The target is a DUF3194 domain-containing protein from Thermoprotei.

Target sequence: MQVKKIAENQKIKTIETTSNAISDFLETYVEKGLLKDYEISVNLSDDWPYTLDIEIICNPSPLASKELINDIIEKALSLGFEKAKEIFSEIGLIEV

Starting antibody Fv, with heavy and light chains each numbered sequentially: VH: EVQLVESGGGLVQPGGSLRLSCAASGFTLRSYYTHWVRQAPGKGLEWVAAIRTRAGTTYYADSVKGRFTISADTSKNTAYLQMNSLRAEDTAVYYCSRSRKNQGLDVWGQGTLVTVSS VL: DIQMTQSPSSLSASVGDRVTITCRASQDINIKLAWYQQKPGKAPKLLIYSISLLYSGVPSRFSGSRSGTDFTLTISSLQPEDFATYYCQQSYNYPWTFGQGTKVEIK

Predicted complex (target, then binder):
């Protein structure tokens, strides 16, 4: 039985949509003055079994404690994985 | 209608200074990154500087670092490029543009010509 | 800095031809790759962002793809209005960098 294979365009759309969801969340902290900027890297493996890697680096303002930044990152990661799960469900992939 | 309009270009001697303006309409600069991109006559595109307007965080190409300063005035919905210690190699059409985080430059102004010559 | 190496530097083709332009990144840039079209005397226009996503209003004859760190812009059936210079650009890391450009001339 063959496992469903993601088209290249679907992989790109998944990565972009996930990245945008994380970015929209982190932008709220830029607006609050707690972050100066941030970097997001979302990667999806080339072939089955598909794995999703999310890396987030925040450039905090002086007002943000290390503990607050770690909490923001953990919430952003959780949001990203949930968004990707939602997309995979829509295209019929099994969560791994 | 979403627009960017550059102004302030002109002729200046080497070592001189010039300030470019980029007036935005149809959107607020606060929500975007604002960029300056230049193009020397007959040459390709060169990214120069960017500002994350809300936070004021700035980024520069090595070729202009220390000489150019990007800034924004959100109350006037306008970005600026202060260019000091100008050199002949800074001669170019200067475009302002906008982007979302790590995405393409989707709106461009018409450009303003800066000529640095004796 | 991430170098974007574009090829060819110029090409000539006839209306209706399939045209392919290649751009190579010196390192991984994730999906942060855009393509621009610039006509003489005009500002660049965004064609494609995130490798393959068409910007609003861009004709479907334009498409983008990748293989590793090699990125490709394809014009499936060249039109007279496609005479222009094309640039790739990475938005992954500052400083943002462009390819050298590809001038497309119509025979």
């Amino acid at each position: 039985m063959q496992v469903k294979k993601i088209a290249e365009n679907q992989k790109i759309k998944t990565i972009e949509t996930t990245s945008n969801a994380i970015s929209d969340f982190l932008e709220t902290y830029v607006e609050k003055g707690l972050l100066k900027d941030y970097e997001i890297s979302v990667n999806l493996s080339d072939d089955w079994p598909y794995t999703l890697d999310i890396e987030i680096i925040c450039n905090p303002s002086p007002l943000a404690s290390k503990e607050l930044i770690n909490d923001i990152i953990e919430k952003a990661l959780s949001l990203g994985f949930e968004k990707a799960k939602e997309i995979f469900s829509e295209i019929g992939l099994i969560e791994v | 209608e979403v627009q960017l309009v550059e102004s302030g270009g002109g002729l200046v001697q080497p070592g001189g200074s010039l300030r470019l303006s980029c007036a935005a309409s149809g959107f607020t600069l606060r929500s975007y990154y604002t960029h300056w991109v230049r193009q020397a006559p007959g040459k390709g595109l060169e990214w120069v500087a960017a500002i994350r307007t809300r936070a004021g965080t700035t980024y520069y190409a090595d070729s202009v670092k220390g000489r150019f300063t990007i800034s924004a005035d959100t109350s006037k919905n306008t970005a600026y490029l202060q260019m000091n210690s100008l050199r002949a190699e800074d001669t170019a059409v200067y475009y302002c543009s906008r982007s979302r985080k790590n995405q393409g430059l989707d709106v461009w102004g018409q450009g303003t010509l800066v000529t640095v010559s004796s | 800095d991430i170098q974007m190496t574009q090829s060819p530097s110029s090409l000539s083709a006839s209306v209706g031809d399939r045209v392919t332009i290649t751009c190579r990144a010196s390192q991984d840039i994730n999906i942060k790759l855009a393509w621009y079209q610039q006509k003489p005397g005009k500002a660049p226009k965004l064609l494609i962002y995130s490798i393959s996503l068409l910007y609003s209003g861009v004709p479907s004859r334009f498409s983008g793809s990748r293989s590793g760190t090699d990125f490709t812009l394809t014009i499936s059936s060249l039109q007279p209005e496609d005479f222009a210079t094309y640039y790739c650009q990475q938005s992954y890391n500052y400083p943002w960098t462009f390819g050298q450009g590809t001038k497309v001339e119509i025979k």

All structures and binding outcomes here are computed, not measured.

## Trial 1: light 52

Light Ser52, in CDR-L2, only grazes target Asn9 and Ile12. How does p.Ser52Val alter predicted recognition of the target?

Result: Predicted recognition is essentially unchanged. Valine packs against both helix residues to no clear benefit, so the starting sequence remains the working design.

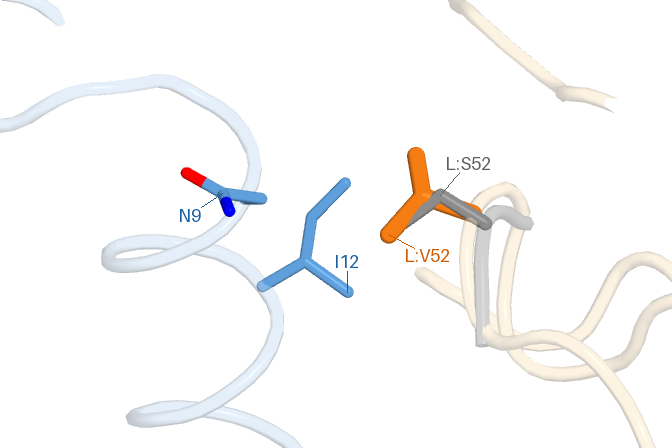
Light p.Ser52Val beside target Asn9 and Ile12, with the old side chain gray, the new one orange and target residues blue. In every panel, a dashed line is a polar contact in that particular model; only those that persist from model to model count as bonds in the text.

## Trial 2: heavy 52 and 55, light 51

In CDR-H2, heavy Arg52 forms a salt bridge with target Glu27, and heavy Ala55 rests on target Lys36. Light Ile51 contacts target Ile12. True or false: heavy p.Arg52Glu and p.Ala55Gly with light p.Ile51Phe strengthen predicted binding.

Result: False; predicted binding is far weaker, and no reliable pose emerges. Glutamate facing glutamate suggests repulsion, although no substitution is isolated.

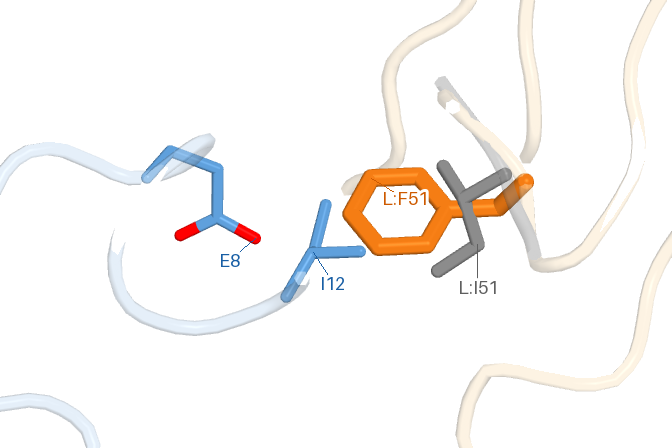
Light p.Ile51Phe near target Glu8 and Ile12, superposed on the earlier design's pose.

## Trial 3: light 49

Light Tyr49, a framework residue, brushes target Glu16. True or false: p.Tyr49Arg would cost the binder some predicted binding.

Result: False; it gains predicted binding and joins the working design. Arginine packs against Glu16 and forms a salt bridge with it, apparently outweighing the like charge of nearby target Lys13.

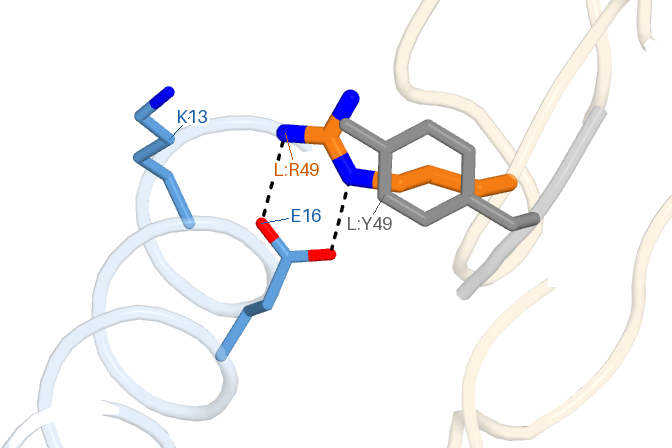
Light p.Tyr49Arg with target Lys13 and Glu16.

## Trial 4: heavy 101

Heavy Lys101, in CDR-H3, forms salt bridges with target Asp37 and Glu39, hydrogen-bonds to the target Tyr38 backbone and packs along this strand. Can the p.Lys101Tyr variant out-bind the working design in the prediction?

Result: No, the prediction is a tie, and lysine stays. Tyrosine lies along target Tyr38, Glu39 and Ile40 and bonds to the Ile40 backbone, perhaps compensating for the lost salt bridges.

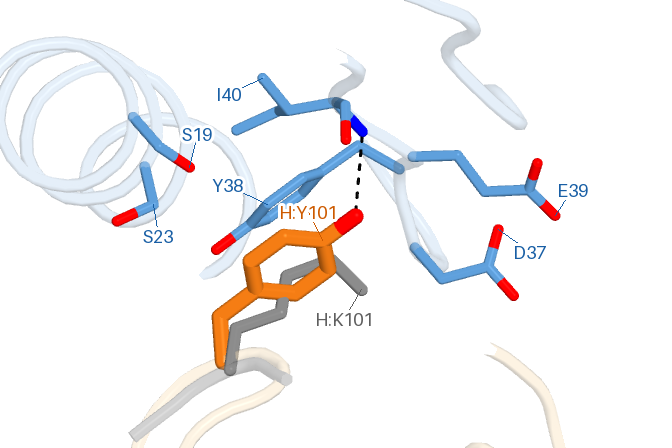
Heavy p.Lys101Tyr beside target Asp37, Tyr38, Glu39 and Ile40.

## Trial 5: light 52

In the current working design, light Ser52 hydrogen-bonds to target Asn9. Is p.Ser52Val now likely to harm predicted binding?

Result: Yes, it is predicted to be harmful. Valine again packs against target Asn9 and Ile12, but this time it displaces a hydrogen bond. That may explain why a previously neutral substitution now carries a cost.

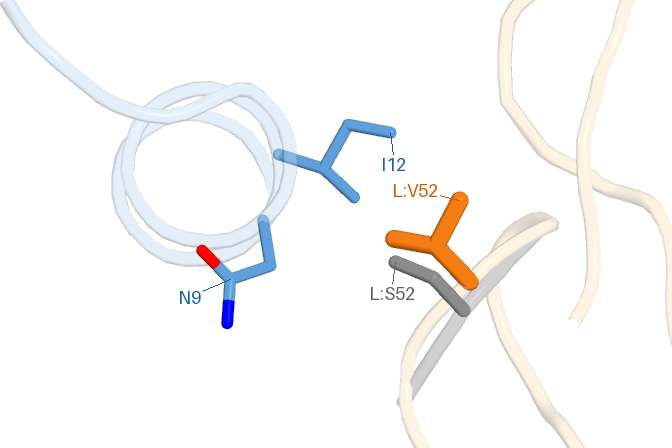
Light p.Ser52Val with target Asn9 and Ile12.

## Trial 6: heavy 101 and 103, light 52

Heavy Lys101 holds the target's acidic strand, heavy Gln103 touches target Glu16 and bonds to Asn20, and light Ser52 bonds to target Asn9. How do heavy p.Lys101Arg and p.Gln103Gly with light p.Ser52Val alter predicted recognition?

Result: Predicted recognition worsens greatly. Arginine keeps the target Asp37 salt bridge but loses Glu39, glycine makes no lasting contact, and valine forfeits the Asn9 bond. These polar losses probably add up.

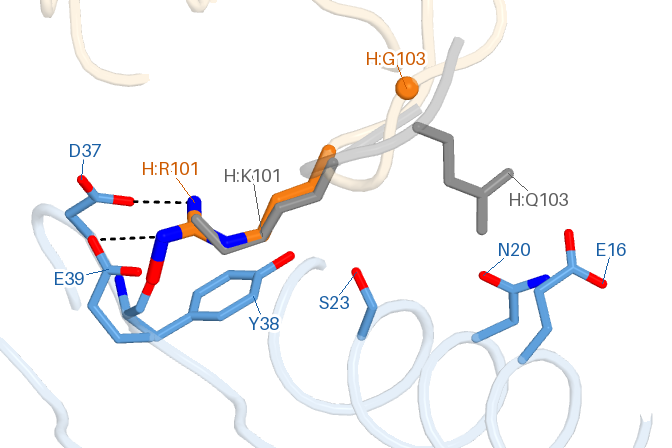
Heavy p.Lys101Arg and p.Gln103Gly near target Glu16, Asn20, Asp37 and Glu39.

## Trial 7: heavy 30

Heavy Arg30, in CDR-H1, pairs with target Glu31. True or false: p.Arg30Asn strengthens predicted binding.

Result: False; predicted binding is essentially unchanged, and arginine stays. Asparagine has no stable partner on the target, suggesting that this salt bridge contributes little.

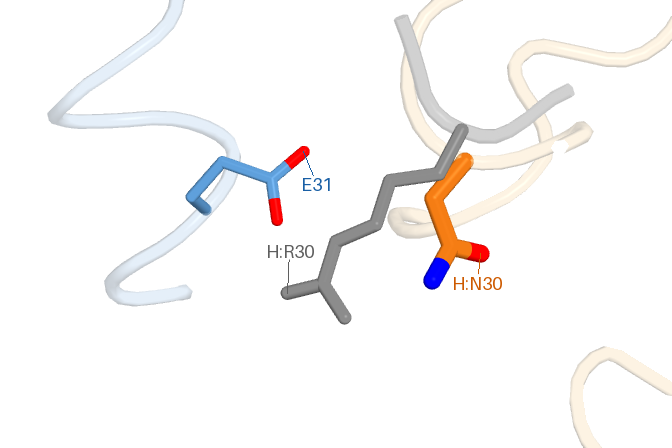
Heavy p.Arg30Asn near target Glu31.

## Trial 8: light 49, 50 and 51

Light Arg49 pairs with target Glu16, light Ser50 hydrogen-bonds to it, and light Ile51 rests on target Ile12. True or false: light p.Arg49Lys, p.Ser50Phe and p.Ile51Val would together cost predicted binding.

Result: True, much predicted binding is lost. Lysine keeps the salt bridge, but phenylalanine replaces a hydrogen bond with packing on Ile12 and Glu16, and valine loses contact. Glu16 may prefer small or polar neighbours, though the blame cannot be apportioned.

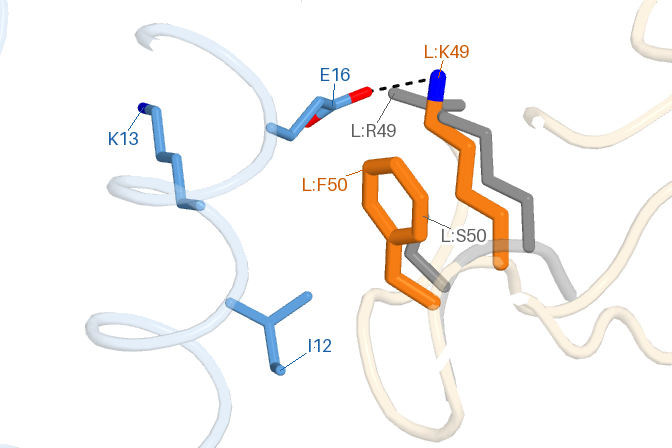
Light p.Arg49Lys and p.Ser50Phe with target Ile12, Lys13 and Glu16.

## Trial 9: heavy 103 and 104, light 92

Heavy Gln103 contacts target Glu16 and Asn20, while heavy Gly104 and light Tyr92, in CDR-L3, have no consistent target partner. Can a variant with heavy p.Gln103Arg and p.Gly104Pro plus light p.Tyr92Trp out-bind the working design in the prediction?

Result: Yes, it is predicted to, and all three are carried forward. Arginine bonds to target Asn20 and takes over the target Asp24 salt bridge from heavy Arg100. Tryptophan packs on target Ser41, while proline stays off the target and may stiffen the loop. Any of them could contribute.

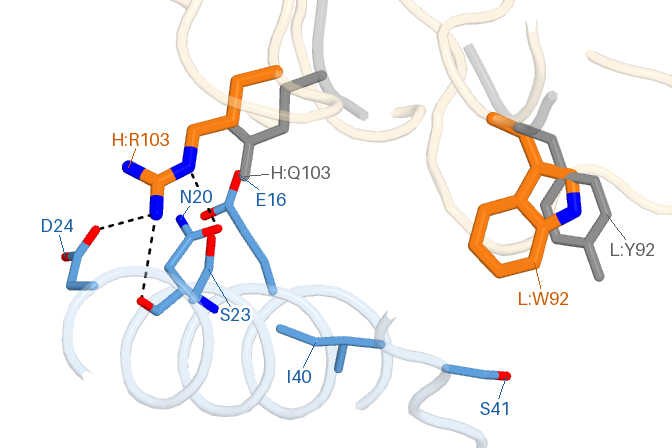
Heavy p.Gln103Arg and light p.Tyr92Trp with target Asn20, Asp24 and Ser41.

## Trial 10: light 53

Light Leu53 lies against target Ile12 and Glu16. Is p.Leu53Arg likely to harm predicted binding?

Result: Yes, it is predicted to be very harmful, leaving no dependable pose. Arginine may sacrifice hydrophobic packing while adding positive charge near target Lys13 and light Arg49.

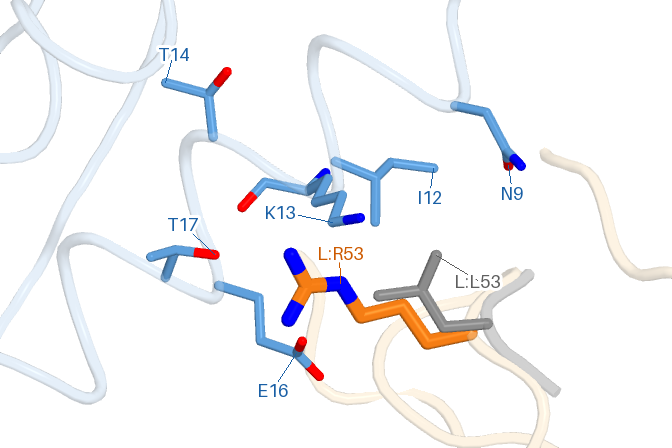
Light p.Leu53Arg near target Ile12, Lys13 and Glu16, superposed on the earlier design's pose.

## Trial 11: heavy 52 and 101, light 31

Heavy Arg52 pairs with target Glu27 and Glu31, and heavy Lys101 with target Asp37 and Glu39. Light Ile31, in CDR-L1, nestles against target Ile12, Ile15 and Glu16. How do heavy p.Arg52Asn and p.Lys101Ile with light p.Ile31Val alter predicted recognition?

Result: Predicted recognition worsens sharply, and the binder cannot be placed with confidence. Removing two positive charges from an acidic contact surface is a plausible cause, though the smaller valine may also matter.

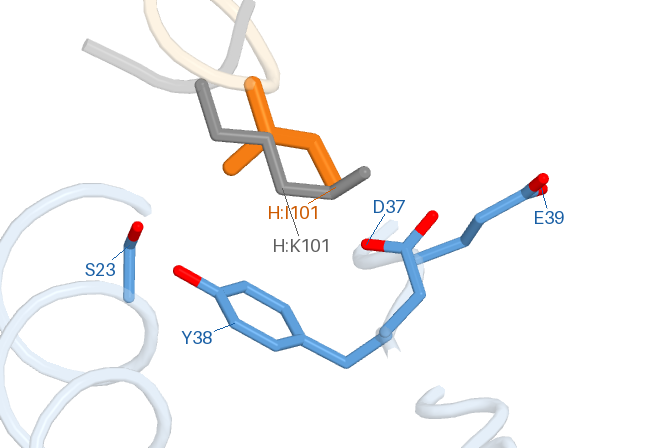
Heavy p.Lys101Ile with target Asp37, Tyr38 and Glu39.

## Trial 12: light 30, 49 and 53

Light Asn30 hydrogen-bonds to target Asn43 and the Val42 backbone. Light Arg49 pairs with target Glu16, and light Leu53 covers target Ile12 and Glu16. True or false: light p.Asn30Asp, p.Arg49Lys and p.Leu53Asn strengthen predicted binding.

Result: False; predicted binding gets weaker. Lysine keeps the salt bridge and asparagine bonds to Glu16, but the packing of light 53 on Ile12 disappears, and aspartate lets go of the strand. Either loss could be responsible.

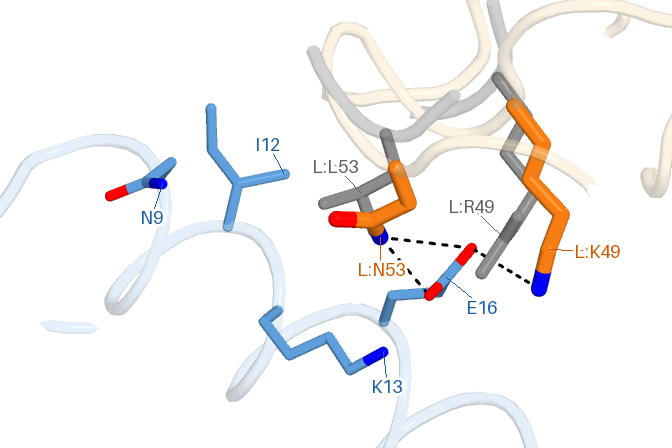
Light p.Leu53Asn and p.Arg49Lys with target Ile12, Lys13 and Glu16.

## Trial 13: light 31

Light Ile31 sits against target Ile12, Ile15 and Glu16. True or false: p.Ile31Leu would cost predicted binding.

Result: False; predicted binding is retained, without a gain, so isoleucine stays. Leucine touches the same residues, suggesting that either hydrophobic shape fits. Neighbouring light Asn30 loses its hydrogen bonds while light Lys32 gains a salt bridge to Glu16.

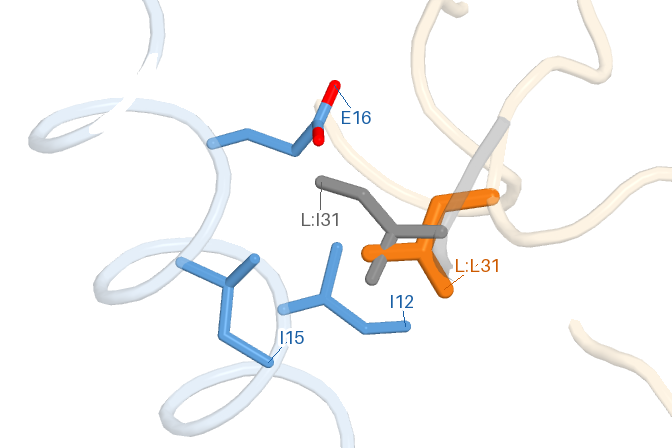
Light p.Ile31Leu against target Ile12, Ile15 and Glu16.

## Trial 14: heavy 55

Heavy Ala55 now just skims target Lys36. Can the p.Ala55Gly variant out-bind the working design in the prediction?

Result: No, they are predicted to tie, and alanine stays. Glycine gives up a contact that was probably marginal, which hints that the other substitutions drove the outcome of trial 2.

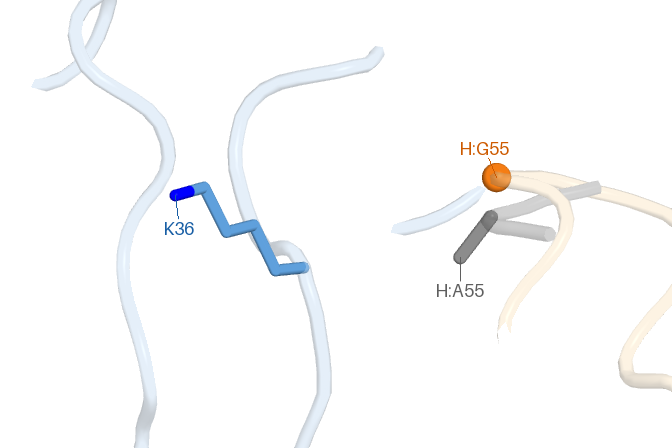
Heavy p.Ala55Gly near target Lys36.

## Trial 15: heavy 101 and 103, light 52

Heavy Lys101 engages target Asp37 to Glu39, heavy Arg103 grips target Asn20 and Asp24, and light Ser52 bonds to target Asn9. Are heavy p.Lys101Arg and p.Arg103Gly with light p.Ser52Val likely to harm predicted binding?

Result: Yes, they are predicted to be harmful. Arginine misses Glu39, glycine abandons the helix, and valine swaps a hydrogen bond for packing. Valine was costly alone in trial 5, so the heavy substitutions need not explain the decline.

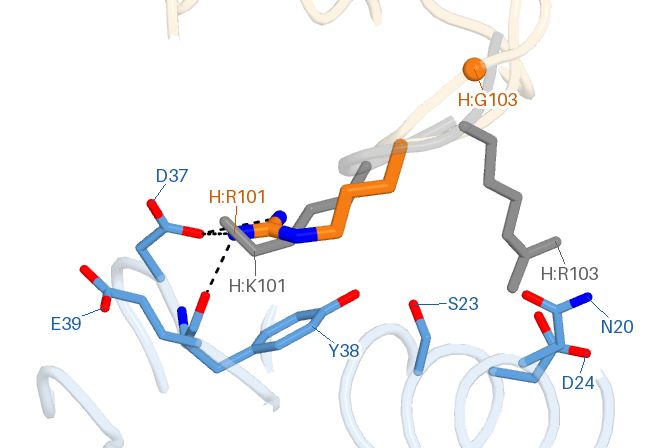
Heavy p.Lys101Arg and p.Arg103Gly near target Asn20, Asp24, Asp37 and Glu39.

## Trial 16: heavy 33

Heavy Tyr33, in CDR-H1, originally hydrogen-bonded to target Asp37 but now scarcely reaches it. How does p.Tyr33Asp alter predicted recognition?

Result: Predicted recognition improves, and aspartate enters the working design. It makes no lasting target contact, so any explanation is indirect. Heavy Arg52 gains packing and a salt bridge on Asp37, perhaps using the vacated space, and heavy Arg54 takes over its pairing with target Glu31. Heavy Lys101 loses its bridge to target Glu39.

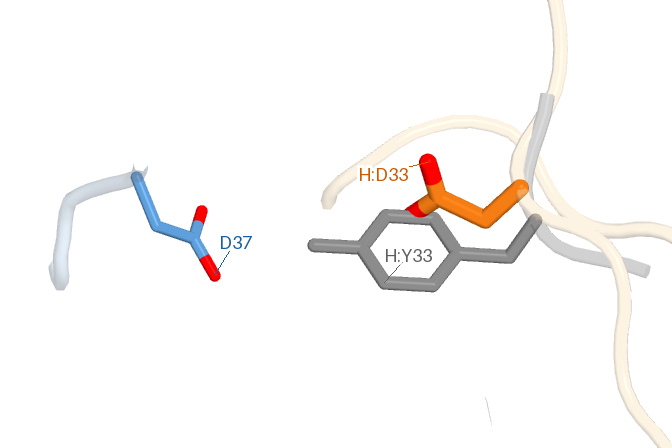
Heavy p.Tyr33Asp near target Asp37.

## Trial 17: heavy 101 and 103, light 52

Heavy Lys101 holds target Asp37 and Tyr38, heavy Arg103 contacts target Asn20 and pairs with Asp24, and light Ser52 bonds to target Asn9. True or false: heavy p.Lys101Arg and p.Arg103Asn with light p.Ser52Val strengthen predicted binding.

Result: False; predicted binding weakens. The new arginine reaches both target Glu27 and Asp37, but heavy Arg52 loses Glu27. Asparagine bonds to Asn20 without replacing the Asp24 salt bridge, and valine again drops the Asn9 bond. The losses seem to outweigh the gains.

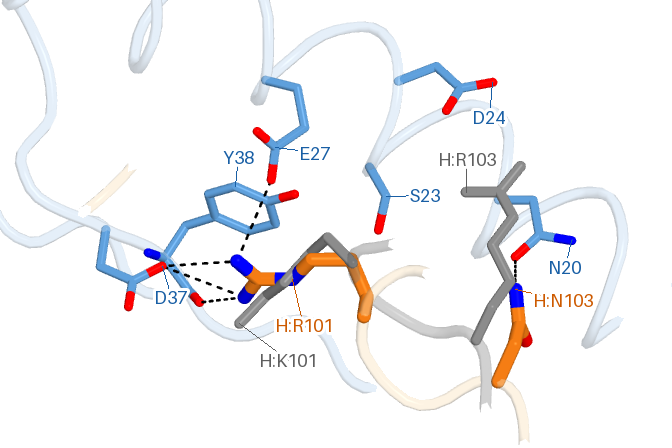
Heavy p.Lys101Arg and p.Arg103Asn with target Asn20, Asp24, Glu27 and Asp37.

## What the target wants

The best design comes from trial 16 and carries light p.Tyr49Arg and p.Tyr92Trp with heavy p.Tyr33Asp, p.Gln103Arg and p.Gly104Pro. It has a confidently modelled interface and is predicted to bind far better than the start.

Final sequences: VH: EVQLVESGGGLVQPGGSLRLSCAASGFTLRSYDTHWVRQAPGKGLEWVAAIRTRAGTTYYADSVKGRFTISADTSKNTAYLQMNSLRAEDTAVYYCSRSRKNRPLDVWGQGTLVTVSS VL: DIQMTQSPSSLSASVGDRVTITCRASQDINIKLAWYQQKPGKAPKLLIRSISLLYSGVPSRFSGSRSGTDFTLTISSLQPEDFATYYCQQSWNYPWTFGQGTKVEIK

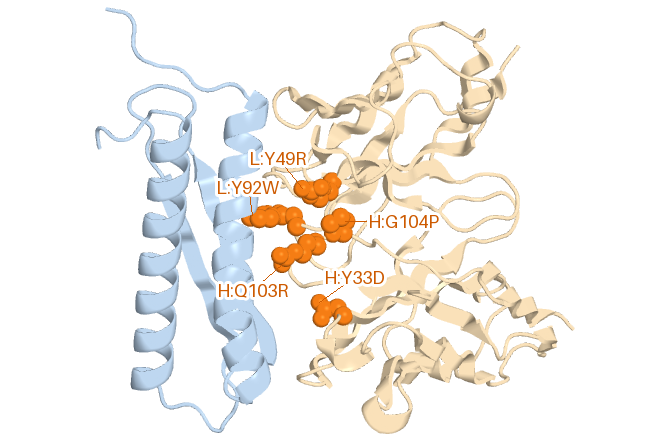
The final complex, with the target pale blue, the binder pale orange and side chains that differ from the start as orange spheres.

The predictions favor positive side chains aimed at the target's acids: light Arg49 at Glu16, heavy Arg103 at Asp24, and heavy Arg52 and Arg54 around Glu27, Glu31 and Asp37. Heavy 101 needs to engage the target strand, which lysine and tyrosine do about equally well. Heavy 33 does better as aspartate than tyrosine, while heavy 30 and 55 tolerate smaller residues.

Around target Ile12, the predictions favor aliphatic packing from light Ile31 (or leucine), Ile51 and Leu53, flanked by light Ser50 and Ser52 bonding to target Glu16 and Asn9. They argue against arginine at light 53 and against trading the light Ser52 hydrogen bond for packing. Less certainly, since these come only from combined substitutions, they discourage removing the positive charge at heavy 52 or 103 and adding bulk at light 50.